# Nanobody substitutions against the ATP synthase epsilon chain

Target, the ATP synthase epsilon chain from Planctomycetota: MADLRLVLVTPEKTLFDRPVASLQVPLFDGGAGVYPGRAPLVGRLGAGVLRLRGAGGESESYFIDGGFVQVKGPVVSVLTNSAVECGQISRRVAQQQLSAVLAERAALDEEYRSKARRIETARRRLQAAGRE

Starting nanobody, numbered sequentially along the chain: QVQLVESGGGLVQPGGSLRLSCVASGFTSSGTYSNWFRQAPGKEREFVAGVFSIENAKYYADSVKGRFTVSRDDAKNTVYLQMNSLKPEDTGVYYCKRLVLTTGKELWGQGTQVTVSS

Backbone model:
Amino acid sequence: MADLRLVLVTPEKTLFDRPVASLQVPLFDGGAGVYPGRAPLVGRLGAGVLRLRGAGGESESYFIDGGFVQVKGPVVSVLTNSAVECGQISRRVAQQQLSAVLAERAALDEEYRSKARRIETARRRLQAAGRE
Amino acid sequence: QVQLVESGGGLVQPGGSLRLSCVASGFTSSGTYSNWFRQAPGKEREFVAGVFSIENAKYYADSVKGRFTVSRDDAKNTVYLQMNSLKPEDTGVYYCKRLVLTTGKELWGQGTQVTVSS
């Protein structure tokens, strides 16, 4: 099997289904590479950059927001809440979003935990912005 | 040949309930993401709910959250949509869709009509 096949899905639709040479996925506990011949894997995704490499060496990067990845044979399926090409993320808008989350009030334990997760997502989105 | 068949639609009064079923024939149910969509007259098809076979993760449109429940029965190769507290705006043709992860293929049913009217 020369290539992998990435099926990238949000709850509402399949965003794309295409061949790729390799992937870098943002697992909840750290990034992982996926190459042809990798053993079956089911993993929980964090917020971070999904990086694709094509057979000709081309690279694309998407910021994704949590979800799940499944590797089964040559097929890599990613279900995520959202995916945005990193070049489409406005650094200014990402900074404004981070500032807004930081300014939110949290009074209950679950509100603090939710805010902490949203801060981390916003920070990582800002870090991904402006990568062309 | 693999087909999806929806059933359970009908006419119901506001506040009522219906349970839709989506039976898949011709394959086993492992490794799928299943969705419900609906289409009201004159509108585009919209997402309603979905269930991912891994971790049994469930997703809902905001308009139905708290009222609708999606579920699976793998032994029967069936996905359900329990619709409670129905409103006239829930009227439309309900379609099931299934993404088969091993092939990447999307399968669609023919739809079942749901009408919520007094």

All structures and binding effects here are computed predictions, not measurements.

## CDR2 and CDR3 on the target's strands

Problem: What does I54V do in the binder's CDR2?

Solution: It ranks about the same, so the starting design remains the parent sequence. Isoleucine rests against target Q70 and the shorter valine against target F68, apparently an even trade.

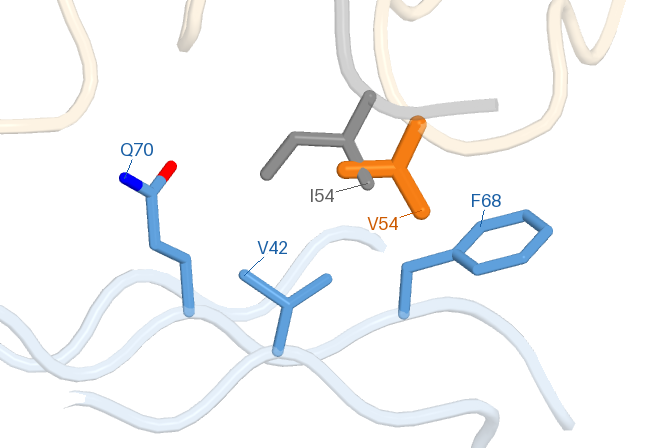
I54V beside target V42, F68 and Q70, with the old side chain gray, the new one orange and the target blue. These views use one predicted model apiece and draw its polar contacts as dashes; the description keeps to bonds found in a majority of the models.

Problem: How does I54P+E106I, spanning CDR2 and CDR3, fare?

Solution: It ranks far worse and is dropped. Binder I54 touched target Q70, and binder E106 hydrogen-bonded to target T14. An isoleucine side chain cannot make that bond, but the variant has no reliable pose to confirm a cause.

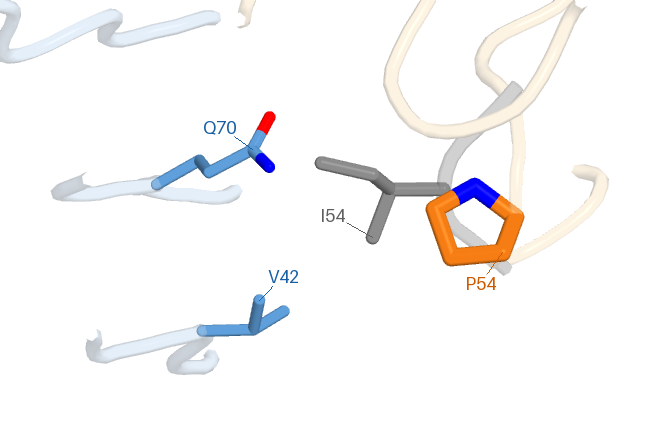
I54P beside target V42 and Q70.

Problem: What follows from Y59F+L99V, in the same loops?

Solution: The pair is computed to be unfavorable and is discarded. Binder Y59 lay against target P11 and L79, and binder L99 against target V9. Losing a hydroxyl or some hydrophobic reach could matter, though the variant's placement is uncertain.

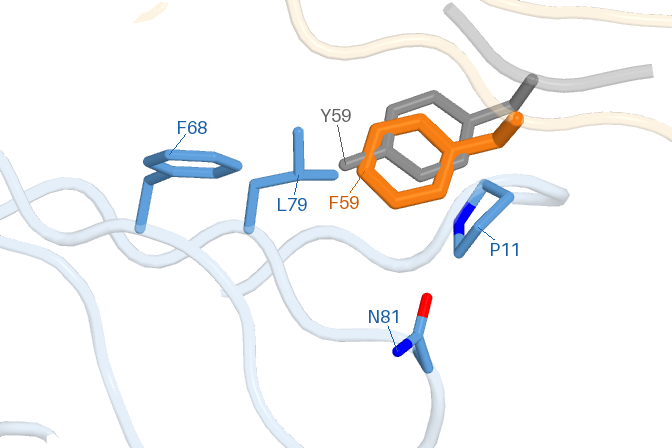
Y59F beside target P11, F68, L79 and N81.

Problem: How does F52W+L101F, again in CDR2 and CDR3, compare?

Solution: It ranks better and becomes the parent sequence. Tryptophan keeps the contacts with target F68 and L79 and adds V69 and Q70. Binder F101 retains target S77, reaches V7 and V9, and forms a backbone hydrogen bond to target R5, as does binder T102. Larger aromatics probably cover these strands more fully, although neither substitution is tested alone.

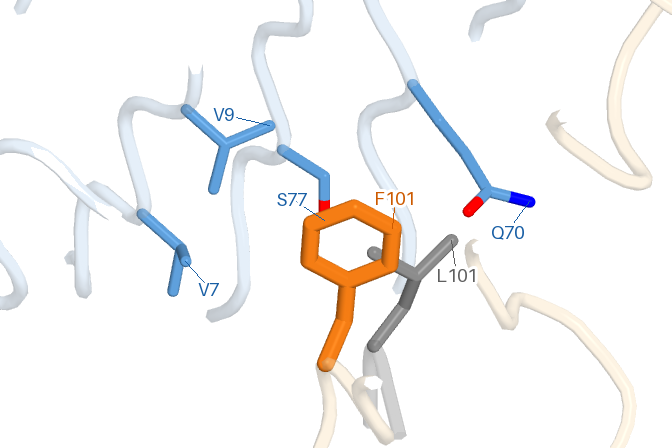
L101F beside target V7, V9, Q70 and S77.

## The target's stretch from R5 to D17

Problem: What is the effect of Y33V in CDR1?

Solution: It is computed to be strongly unfavorable and is rejected. Tyrosine packed against target P11 and L79 and hydrogen-bonded to the P11 backbone. No dependable pose emerges, but valine plausibly lacks the length and polarity for those roles.

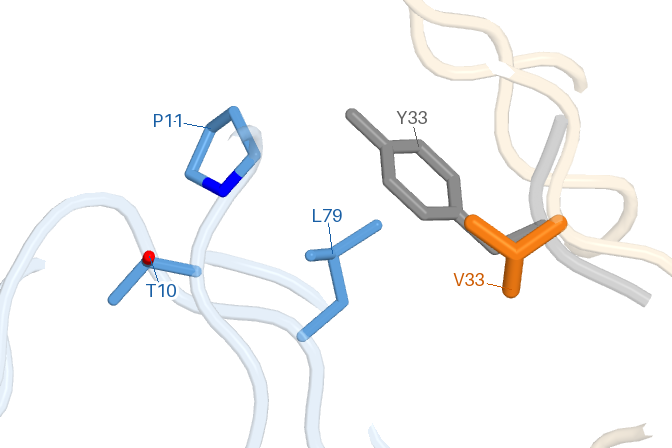
Y33V laid onto the earlier design's pose, beside target T10, P11 and L79.

Problem: Where does G104E, in CDR3, rank?

Solution: Far worse, so glycine stays. It only grazed target R5 and D17. Glutamate might crowd this spot or repel D17, but the variant cannot be placed with confidence.

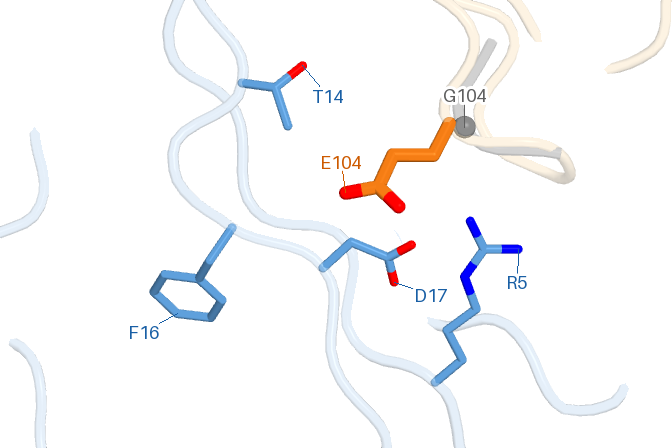
G104E beside target R5, T14, F16 and D17.

Problem: What happens with L99M+F101I in CDR3?

Solution: This variant ranks far worse and is set aside. Binder L99 met target V9, while binder F101 spanned target V7, V9 and S77. Flexible methionine and branched isoleucine may fit this patch poorly, though there is no trustworthy pose to check.

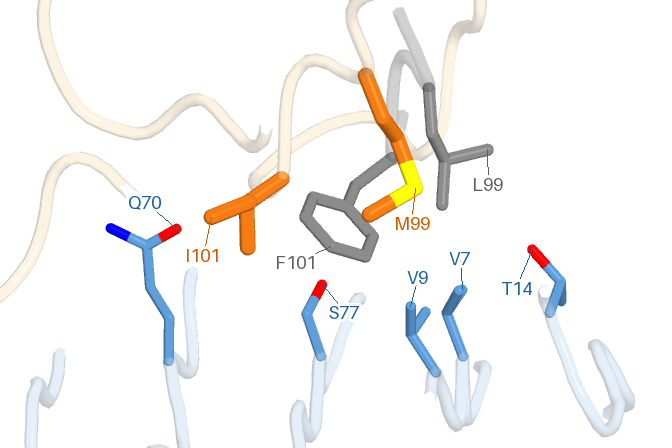
L99M+F101I beside target V7, V9, T14, Q70 and S77.

## Around target F68 and S77

Problem: What does E55G do in CDR2?

Solution: The substitution is computed to be favorable and joins the parent sequence. Glutamate lay against target V42 and F68, whereas glycine just brushes F68. Binder I54 now reaches target F68, and binder W52 reaches target S77. Removing a charge from a hydrophobic surface may let these neighbors settle.

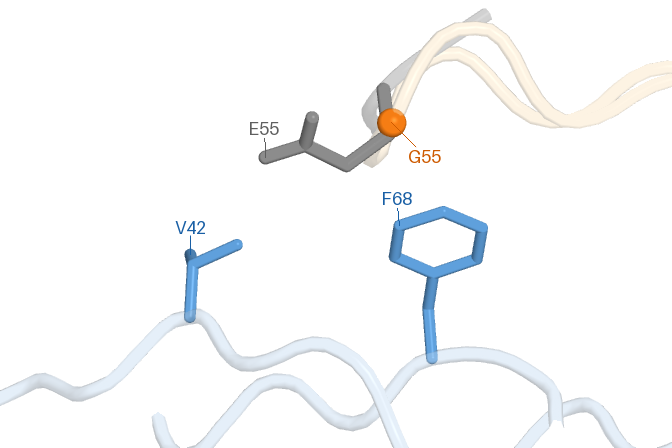
E55G beside target V42 and F68.

Problem: How does W52F+F101L, restoring two starting residues, fare?

Solution: It ranks far worse, so W52 and F101 stay. Binder position 52 keeps target F68 and L79 but loses Q70 and S77. Position 101 keeps target S77 but loses V7, V9 and the bond to R5. This again suggests that the larger pair supplies useful coverage.

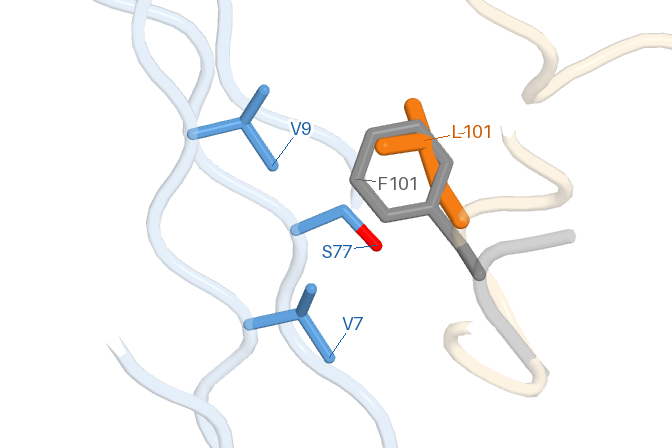
F101L beside target V7, V9 and S77.

Problem: What comes of A57F in CDR2?

Solution: It is computed to be unfavorable, and alanine is retained. Either residue touches target F68, but with phenylalanine, binder W52 loses target S77 and binder I54 loses target F68. The ring seems to displace its neighbors.

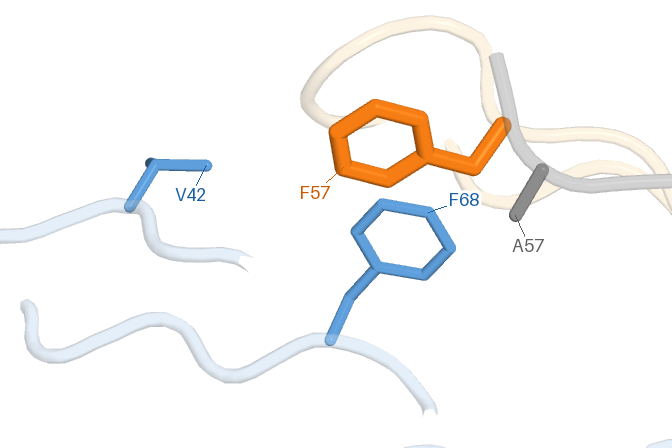
A57F beside target V42 and F68.

## Around target D17 and Q70

Problem: How does G55Q+G104Y, replacing glycines in CDR2 and CDR3, compare?

Solution: It ranks far worse and is dropped. Where the glycines made glancing contact, glutamine packs against target F68 and tyrosine against target V7, T14 and D17. However, binder W52 loses target S77, and binder F101 and T102 lose their backbone bonds to target R5. The added bulk may disrupt more than it contributes.

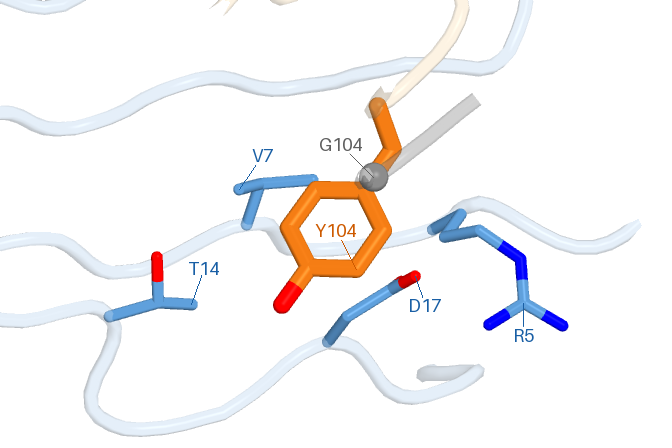
G104Y beside target R5, V7, T14 and D17.

Problem: What about G31N+G104S, replacing glycines in CDR1 and CDR3?

Solution: The variant ranks better and becomes the parent sequence. Binder position 31, previously without a steady contact, hydrogen-bonds to target Q70 and S77. Serine bonds to target R5 and D17, which glycine only skimmed. These compact polar residues appear to outweigh the losses: binder W52 leaves target Q70, I54 leaves target F68, and F101 gives up its bond to target R5.

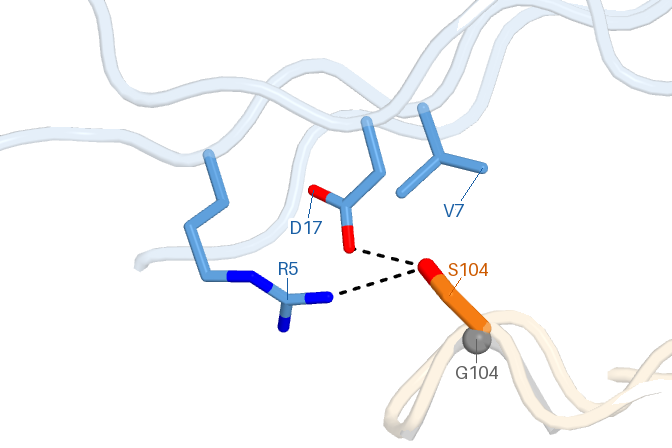
G104S beside target R5, V7 and D17.

Problem: What does I54V+K58T do in CDR2?

Solution: It is computed to be roughly neutral and is not kept. Valine, like isoleucine, touches target V42 and Q70, while neither lysine nor threonine at binder position 58 steadily engages the target.

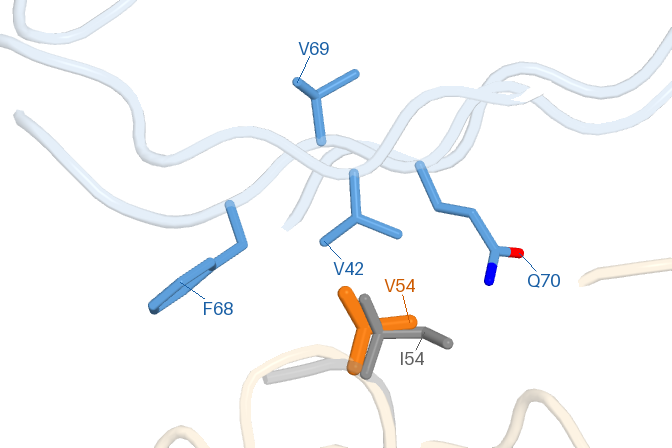
I54V beside target V42, F68, V69 and Q70.

## CDR3 and CDR1 around target V9

Problem: Where does F101L+S104G, in CDR3, rank?

Solution: Far worse, leaving the parent sequence unchanged. Leucine holds target S77 but misses V7 and V9, and glycine forfeits the bonds to target R5 and D17. Binder E106 also loses its bond to target T14. A new backbone bond from binder T103 to target R5 apparently cannot compensate.

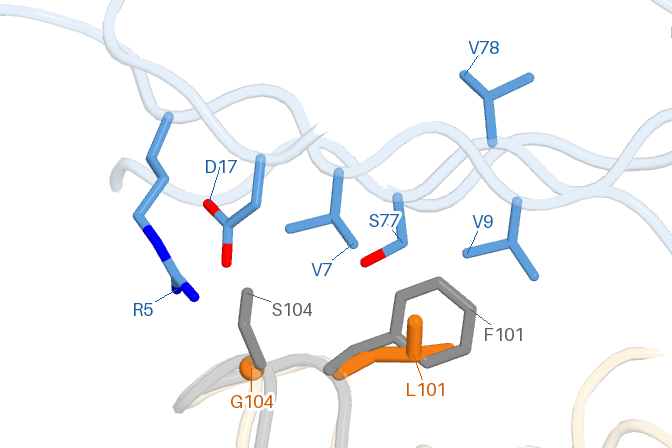
F101L+S104G beside target R5, V7, V9, D17 and S77.

Problem: What results from Y33W+F101V, in CDR1 and CDR3?

Solution: The pair is computed to be strongly unfavorable and is discarded. Tryptophan keeps tyrosine's packing partners and adds target T10, but both it and binder N35 lack the earlier bonds to the target's P11 backbone. Valine retains target V7 while losing V9 and S77. Either the missing bonds or the reduced coverage could be responsible.

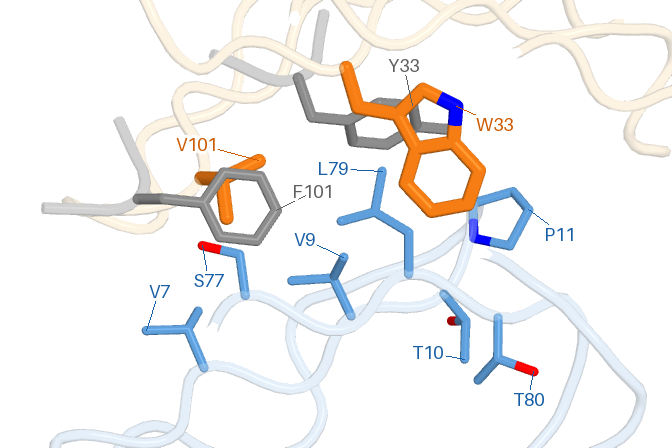
Y33W+F101V beside target V7, V9, T10, P11, S77 and L79.

## The whole interface

The best design carries G31N+F52W+E55G+L101F+G104S. It ranks far better than the start, and its interface is predicted with confidence.

Final sequence: QVQLVESGGGLVQPGGSLRLSCVASGFTSSNTYSNWFRQAPGKEREFVAGVWSIGNAKYYADSVKGRFTVSRDDAKNTVYLQMNSLKPEDTGVYYCKRLVFTTSKELWGQGTQVTVSS

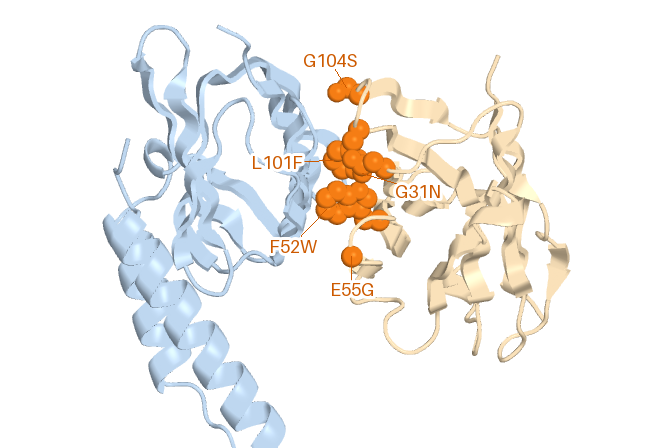
The final complex, with the target pale blue, the binder pale orange and side chains that differ from the start as orange spheres.

The predictions favor large aromatics over the target's strands, with binder W52 on target F68, S77 and L79, together with binder F101 on target V7, V9 and S77. They also favor tyrosine at binder position 33, which joins N35 in bonding to the target's P11 backbone. Around this core, the compact polar pair N31 and S104 is preferred, bonding to target Q70 and S77, and R5 and D17, respectively.

Binder positions 55 and 57 fare best small, as glycine and alanine, while 54 accepts isoleucine or valine. Binder Y59, L99 and E106 are reasonable to keep, although none is tested alone. The predictions argue against shrinking 52 and 101 together, replacing Y33, adding a ring at 57, or placing glutamate, and possibly any bulky residue, at 104.